# An antibody Fv against an EexN family lipoprotein

The target was an EexN family lipoprotein from a Neisseriaceae bacterium.

Target sequence: MKGKKMKKLSFLLVICMLTACSTKEKIYSMDEFRKDEALIKKVLKECSEMSFNDQLNSTNCARADEAQSEIDLQIITGKRRK

Starting Fv: VH: QVQLVQSGAEVKKPGSSVKVSCKASGGSVNTLKLSWVRQAPGQGLEWMGWIIPLAGRKNYAQKFQGRVIITADESSNTAYMELNSLKSEDTAVYYCAKLNYYDSDDEYGSTPDPLVIWGQGTMVTVSS VL: DIVLTQTPLSLPVSLGDQASISCRSSQSPLHPNGKTYLHWYLQKPGQSPKLLIYKVSNRYSGVPDRFSGSGSGTDFTLKISRVEAEDLGVYFCSQVSFGRRTTFGAGTKLELK

Predicted starting complex, target first:
């Protein structure tokens, strides 16, 4: 009975994780944003399409904005080209 | 230290546009992050938007989106704010101000964005 | 946008008094990076605003140590330990949210009794 219960529980966990992923956004770390400028751009585009209240309550929007500000500062101070 | 000198006062009719200039000295306008802020007579401060010329980035306050254009010209070392479709409630003093980006209290040097150096202000009066 | 409510709107003082100005935000301006971008400005009569305090409690260059800022959550305070004549004017708090969107309080006029 162990294998059949483990398969059913494992299948339900996979389904729950897939549906949870579709209803709950992945929260990225600052390091993930710093290493992936395409991710910064993608998330900031998604944020620009949200209401202001949703933007204000989004950890991803705040982190992507901070990572972009770090890039801006690097450009302004000459530590990075455009 | 950078200084910001703005164009002179203007009187405008409703429906027209105004373009206020902000000339930088002691540094290049391209290396600045600049905001525009206005103050109606006897009122508080209202943020309009910012520009980072070297990074090619801008942001406008929602209230002014579609009416305001913020630009910078490296050759004249001057930033501009243009406000279109003027109304009487746009009567205000318009300031340009340099944002601070040097505060590196972490290893990545993120900015706290305070307005550290202000122009002298430009009075724009909108009346018929 | 985050609304900043300053109290009082007018603060009559005598020179040498302590002064305390409150700035309350409609929601916490704490950025997820752990920093609070809440700043204080003084606008003297006929002048442009000038920065006093940045990130809650840090005095800007040249600002006397009689000025101090404090606060957390939604409640922030500017204190002046001994008011001098050059301190008179209108004090504004401001916050910068992500997306670098700035809002200001309505101001507190510090004036002589």
């Amino acid at each position: 009975m162990k294998g059949k219960k483990m398969k059913k529980l494992s299948f339900l966990l996979v389904i729950c994780m897939l549906t949870a992923c579709s209803t709950k956004e992945k929260i990225y770390s600052m390091d993930e944003f710093r290493k992936d400028e395409a991710l910064i751009k993608k998330v900031l585009k998604e944020c620009s399409e949200m209401s202001f209240n949703d933007q204000l309550n989004s950890t991803n929007c705040a982190r992507a904005d901070e990572a972009q500000s770090e890039i801006d500062l690097q450009i302004i101070t000459g530590k990075r080209r455009k | 230290q950078v200084q910001l000198v703005q164009s002179g006062a203007e009187v405008k009719k409703p429906g027209s546009s105004v373009k206020v200039s902000c000339k930088a000295s002691g540094g290049s306008v391209n290396t600045l992050k600049l905001s525009w802020v206005r103050q109606a007579p006897g009122q508080g401060l209202e943020w309009m938007g910012w520009i980072i010329p070297l990074a090619g980035r801008k942001n406008y306050a929602q209230k002014f989106q579609g009416r305001v254009i913020i630009t910078a010209d490296e050759s004249s070392n001057t930033a501009y704010m243009e406000l279109n479709s003027l109304k009487s409630e746009d009567t205000a003093v318009y300031y340009c101000a340099k944002l601070n980006y040097y505060d590196s209290d972490d290893e990545y040097g993120s900015t706290p964005d305070p307005l550290v150096i202000w122009g002298q202000g430009t009075m724009v009066t909108v009346s018929s | 946008d985050i609304v900043l409510t300053q109290t009082p709107l007018s603060l009559p003082v005598s020179l040498g008094d302590q002064a305390s100005i409150s700035c309350r935000s409609s929601q916490s301006p704490l950025h997820p990076n752990g920093k609070t971008y809440l700043h204080w400005y003084l606008q003297k009569p006929g002048q442009s605003p000038k920065l006093l305090i940045y990130k809650v409690s840090n005095r800007y260059s040249g600002v006397p140590d009689r000025f101090s800022g404090s606060g957390s959550g939604t409640d922030f305070t500017l204190k002046i330990s001994r008011v001098e004549a050059e301190d008179l004017g209108v004090y504004f708090c401001s916050q910068v949210s992500f997306g670098r969107r700035t809002t200001f309080g309505a101001g507190t006029k510090l004036e002589l009794k």

All structures and outcomes described here were predicted by computation, not measured.

## CDR-H2, CDR-H3 and the light-chain loops

With H:L54Y and L:Y37N in place, the target was predicted to be engaged far worse than by the template, the best design so far and here the starting Fv. (H: and L: mark the binder's heavy and light chains, each numbered sequentially; unprefixed residues are the target's.) H:L54 had packed against I75, with a backbone hydrogen bond to K82, while L:Y37 only grazed E66. The variant found no reliable pose, so neither replacement could be singled out.

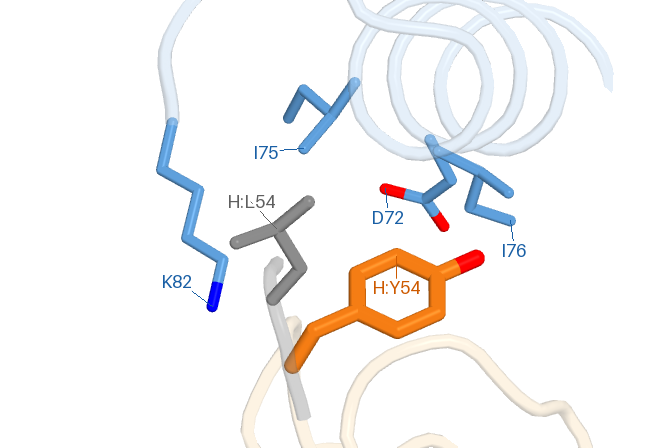
H:L54Y near the target's D72, I75, I76 and K82, with the old side chain gray, the new one orange and target residues blue. The close-ups each come from a single predicted structure, whose polar contacts are dashed; only those that persist from model to model count as bonds in the text.

Due to H:G109F and L:G99D, the predicted interaction was undermined. H:G109 had lain lightly against L73, and the backbone of L:G99 had hydrogen-bonded to D65. The new placement was again uncertain. An aspartate beside D65 might have been repelled, though the added phenylalanine could also have been responsible.

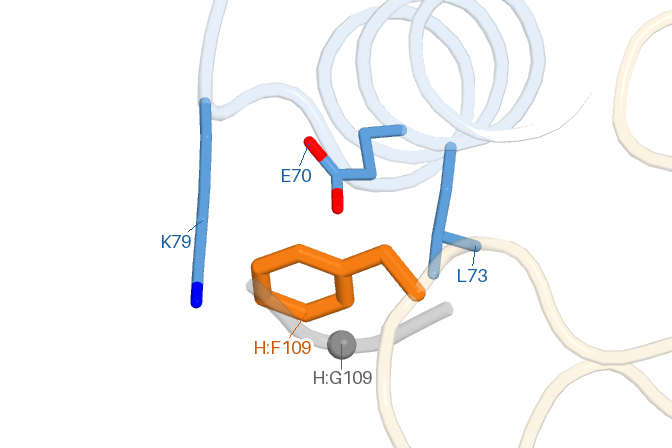
H:G109F with the target's E70, L73 and K79.

The design carrying H:Y101F and L:P32S was predicted to bind more tightly and became the template. H:Y101 had covered L73, I76 and T77. Phenylalanine made no lasting contact, but neighbouring H:Y102 took over L73 and T77. Small, polar L:S32 lay against R63, where proline had met A62. Because L:F98 also lost some packing and L:R100 its salt bridge to D65, the contacts did not readily explain the gain.

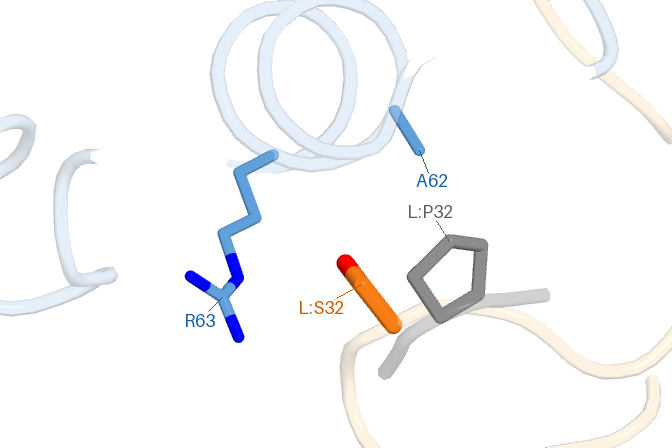
L:P32S with the target's A62 and R63.

## CDR-H3 near the target's R34 and E66

With H:Y108W in place, the modelled target was engaged worse than by the template. The tyrosine had packed on R34 and E70, whereas tryptophan lay on Q74 and K79. H:F101 reached L73 and I76, but H:A55 left I75 and H:Y102 left T77. In this version of the loop, the larger ring seemed to unsettle the surrounding packing.

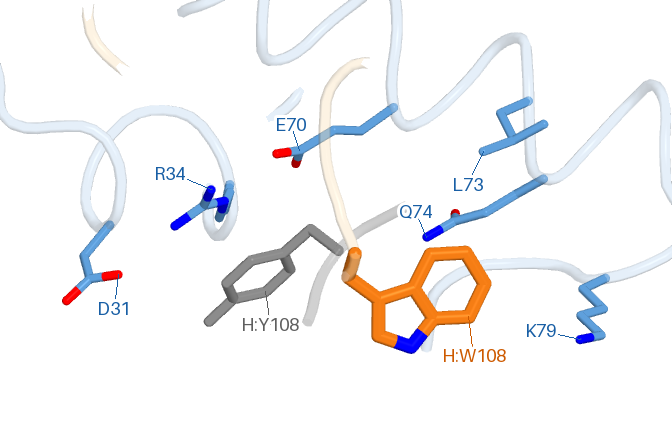
H:Y108W among the target's R34, E70, Q74 and K79.

Due to H:S110K, the computed interaction was weakened. Serine had made slight contact with E66. Lysine might have paired with that carboxylate, but it merely brushed L73, although L:H31 gained packing on E66. A complementary charge apparently offered little without the geometry to reach its partner.

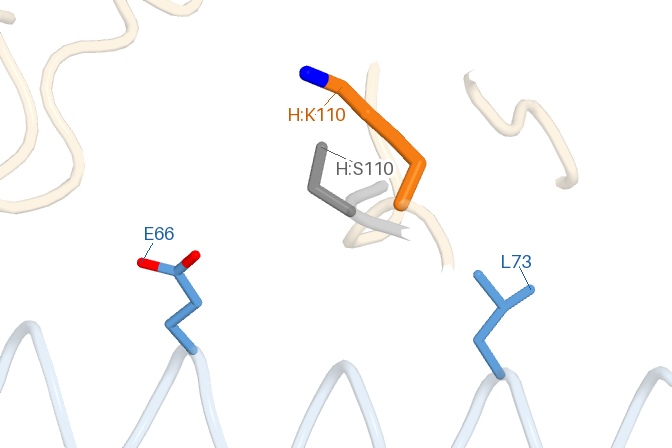
H:S110K with the target's E66 and L73.

## CDR-H2 and the light chain's polar contacts

A design combining H:L54Y and L:R100T was expected to bind far more loosely than the template and had no dependable pose. Threonine removed the CDR-L3 arginine that had formed a salt bridge with E66 and a hydrogen bond with S69. Both designs with tyrosine in place of the leucine on I75 had now fared very poorly, which cast suspicion on it, though it was never tested alone.

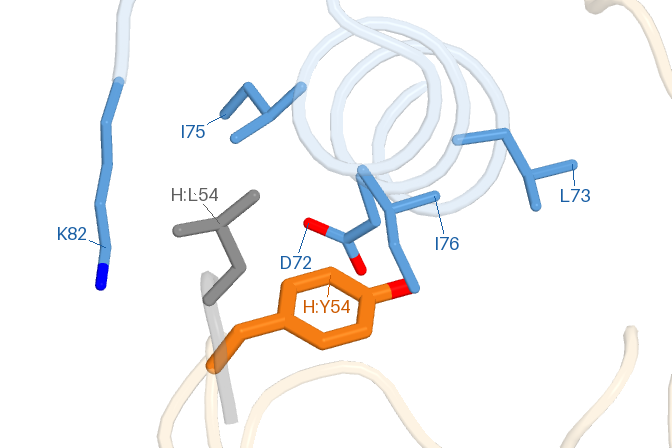
H:L54Y with the target's D72, L73, I75, I76 and K82.

With H:I52A in place, predicted engagement was poorer than the template's. Isoleucine had packed against D72 and I76, while alanine scarcely reached I76, and H:A55 shifted from I75 to D72. This single replacement suggested that CDR-H2 needed nonpolar bulk here to fill the space against the helix.

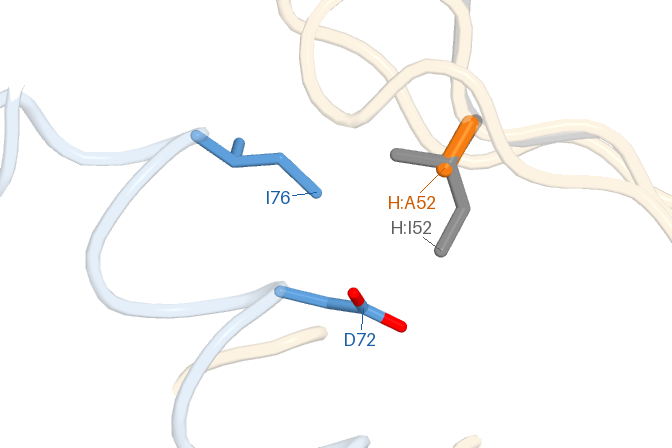
H:I52A with the target's D72 and I76.

Due to L:N33L and L:F98R, the modelled interaction suffered. Leucine could not keep the asparagine's hydrogen bond to E66 and only skimmed R63. L:F98 had nestled among L44, Q55, C61 and D65, but arginine retained just a trace of contact with Q55, perhaps because its charged tip suited that partly nonpolar site badly. CDR-H3 also exchanged packing on R34, E70 and T77 for hydrogen bonds to R34 and E66.

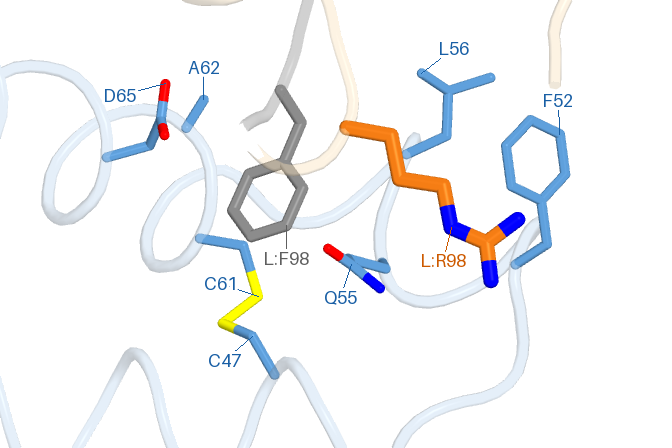
L:F98R among the target's C47, Q55, L56, C61 and D65.

The design with H:R57K and L:G99A was predicted to be a far looser binder than the template and could not be placed reliably. H:R57 had packed on Q68 and D72 and formed a salt bridge with the latter. Lysine kept the charge but lacked the flat, many-donor guanidinium group. Alanine may have strained the backbone that bonded to D65, since glycine permits conformations that other residues resist. Either replacement, or both, could have mattered.

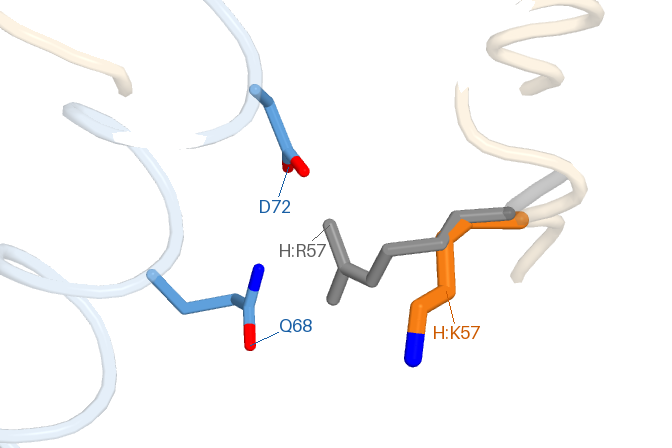
H:R57K with the target's Q68 and D72, the variant laid onto the earlier design's pose.

## CDR-H3 and CDR-L1 along the target helix

With H:G109P and H:T111Y in place, the target was predicted to be engaged better, and this design became the template. Threonine had hardly touched S69 and L73. Tyrosine spread over D72, L73 and I76, and its backbone hydrogen-bonded to S69. Proline made only light contact with E70 and L73, while H:S110 settled on S69 and E70 and L:R100 regained its salt bridge to D65. A stiffer loop and a broad ring on exposed hydrophobic side chains plausibly both helped.

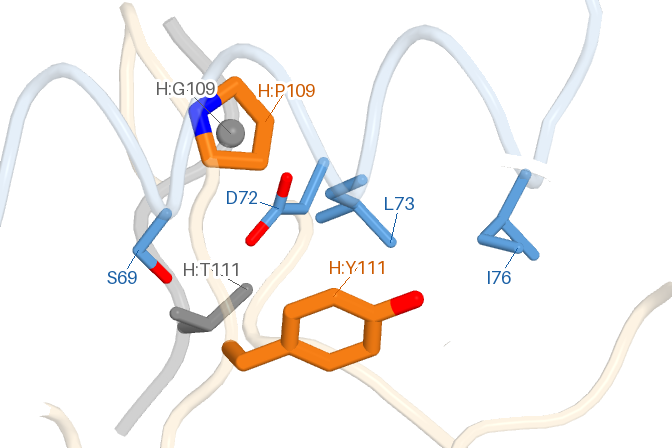
H:T111Y and H:G109P with the target's S69, D72, L73 and I76.

Due to L:N33P, the predicted interaction was reinforced, and the replacement was carried forward. Proline gave up the hydrogen bond to E66 but kept the packing. Nearby L:H31 gained contact with A62 and D65, including a hydrogen bond to D65, although H:Y111 left D72 and L:R100 lost its bond to S69. Proline may have shaped CDR-L1 to present the histidine, which the earlier leucine would not have done.

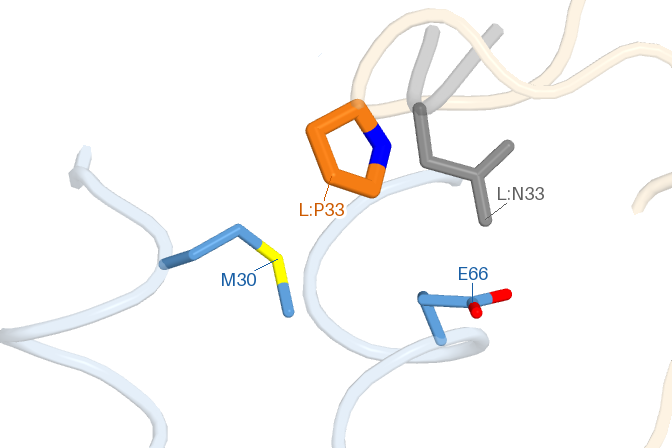
L:N33P with the target's M30 and E66.

The design bearing H:Y108W and H:Y111M was expected to bind about on par with the template, which was retained. Methionine preserved the backbone bond to S69 and covered D72, L73 and I76, suggesting that a large hydrophobic side chain could serve without being aromatic. Tryptophan this time stayed on R34 and added E70, so its effect seemed to depend on the surrounding loop.

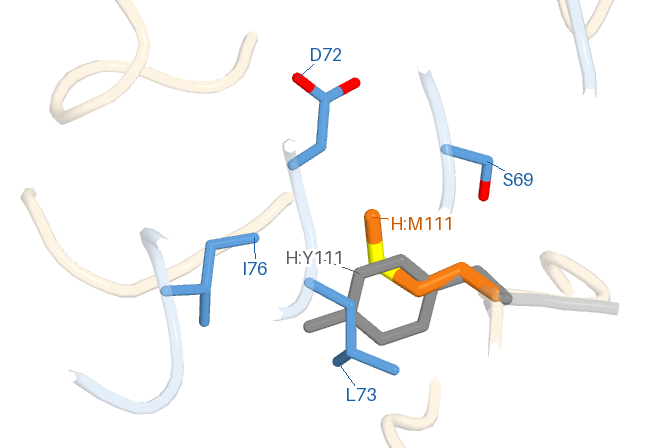
H:Y111M with the target's S69, D72, L73 and I76.

With L:Y37M in place, the modelled target was engaged about as well as by the template, and the tyrosine was kept. It had packed on E66 and hydrogen-bonded to it, whereas methionine made no persistent contact. L:H31 also lost A62 and D65. New contacts, from L:L30 to N57 and L:R100 to S69, may have compensated.

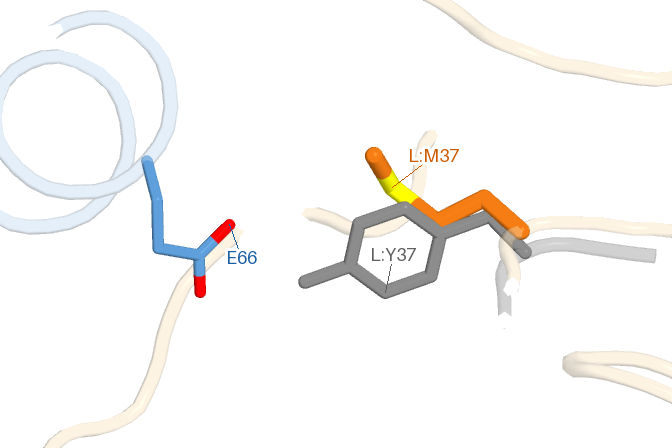
L:Y37M with the target's E66.

## The loops around the target's E70 and L73

Due to H:P109E and L:P33K, the predicted interaction was severely undermined. Glutamate lost the proline's packing on L73. Lysine still lay on E66 and formed salt bridges with E66 and E70, but came close to the like-charged R34. The binder also lost packing on F52 and I75. Repulsion and the removal of two backbone-restraining prolines may have outweighed the new ion pairs.

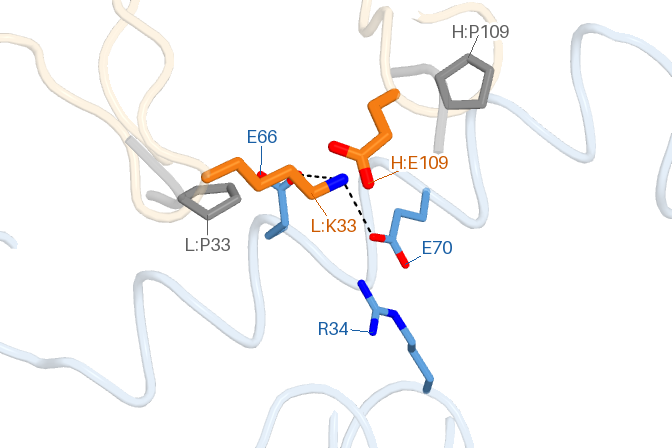
L:P33K and H:P109E with the target's R34, E66 and E70, the old binder laid onto the new pose.

A design with H:S110Y and L:R100K was predicted to bind more loosely than the template. Serine had hydrogen-bonded to E66 and fitted against S69 and E70; tyrosine only glanced off the two glutamates, and H:Y111 lost its backbone bond to S69. Like the earlier lysine at H:110, it may have been too large. At L:100, lysine paired with E66 alone, where arginine had bridged both D65 and E66.

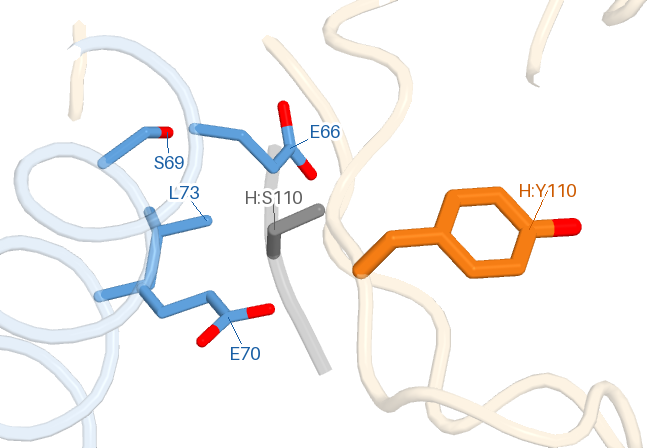
H:S110Y with the target's E66, S69, E70 and L73.

With H:P109G and L:S32P restoring two starting residues, computed engagement fell below the template's. Glycine let go of L73, H:S110 lost its packing on S69 and E70, and H:Y102 left T77, consistent with a slacker CDR-H3. L:P32 still lay on A62 and R63 but could not make the hydrogen bond to R63 that serine had formed in this template.

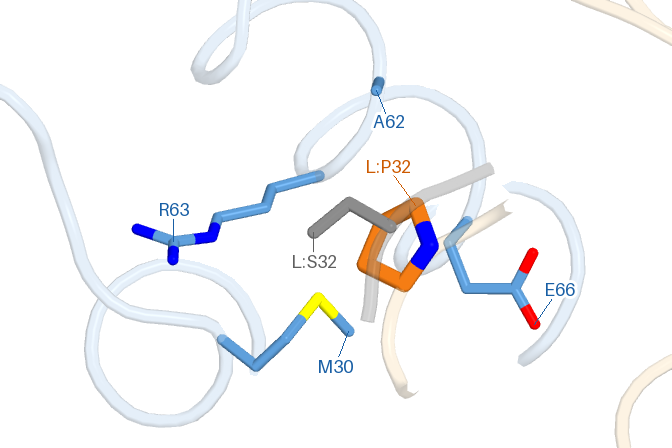
L:S32P with the target's M30, A62, R63 and E66.

Due to H:Y102W and H:Y108R, the predicted interaction was impaired. The tyrosines had packed on L73 and T77 and on R34, respectively, and neither successor held a stable contact. H:P109 and H:S110 lost contacts too, despite gains by H:F101 and H:Y111. Tryptophan may have fitted poorly, and arginine may have been repelled by R34.

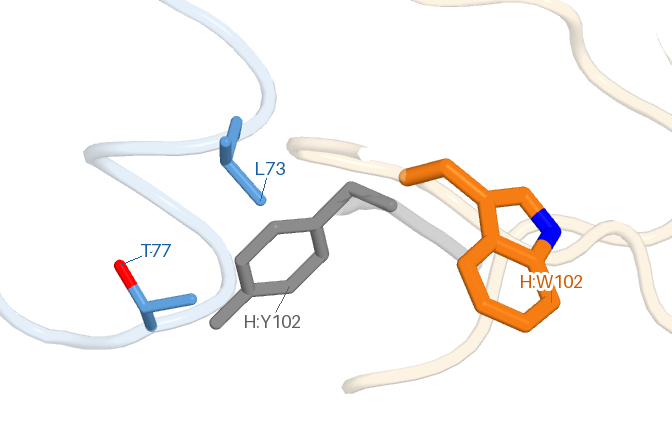
H:Y102W with the target's L73 and T77.

## The assembled interface

The best design carried H:Y101F, H:G109P, H:T111Y, L:P32S and L:N33P. It was predicted to bind far better than the starting Fv, with a confidently modelled interface.

Final Fv: VH: QVQLVQSGAEVKKPGSSVKVSCKASGGSVNTLKLSWVRQAPGQGLEWMGWIIPLAGRKNYAQKFQGRVIITADESSNTAYMELNSLKSEDTAVYYCAKLNFYDSDDEYPSYPDPLVIWGQGTMVTVSS VL: DIVLTQTPLSLPVSLGDQASISCRSSQSPLHSPGKTYLHWYLQKPGQSPKLLIYKVSNRYSGVPDRFSGSGSGTDFTLKISRVEAEDLGVYFCSQVSFGRRTTFGAGTKLELK

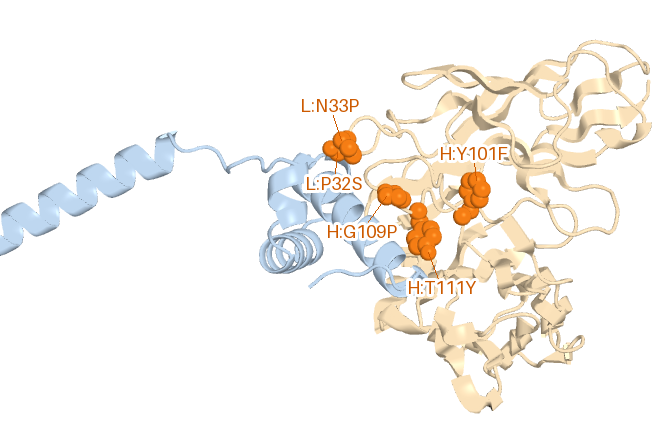
The whole final complex, with the target pale blue, the binder pale orange and side chains that differ from the start as orange spheres.

The predictions favored hydrophobic cover for L73, I75, I76 and T77: isoleucine at H:52, leucine at H:54, tyrosine at H:102 and a large side chain such as tyrosine or methionine at H:111. They also favored aromatic residues at H:108, against R34, and at L:98, among L44, C47, Q55 and C61.

The target's acidic residues were best met by well-placed partners: H:R57 for D72, L:R100 for D65 and E66, L:H31 and the L:G99 backbone for D65, and a small serine at H:110 for E66. Serine at L:32 suited R63, and prolines at H:109 and L:33 appeared to hold the loops in useful shapes.

The models argued against shrinking H:I52 or enlarging H:S110. On the weaker evidence of paired replacements, they also disfavored tyrosine at H:54, any side chain at L:99, lysine in place of either arginine, and new positive charge near R34.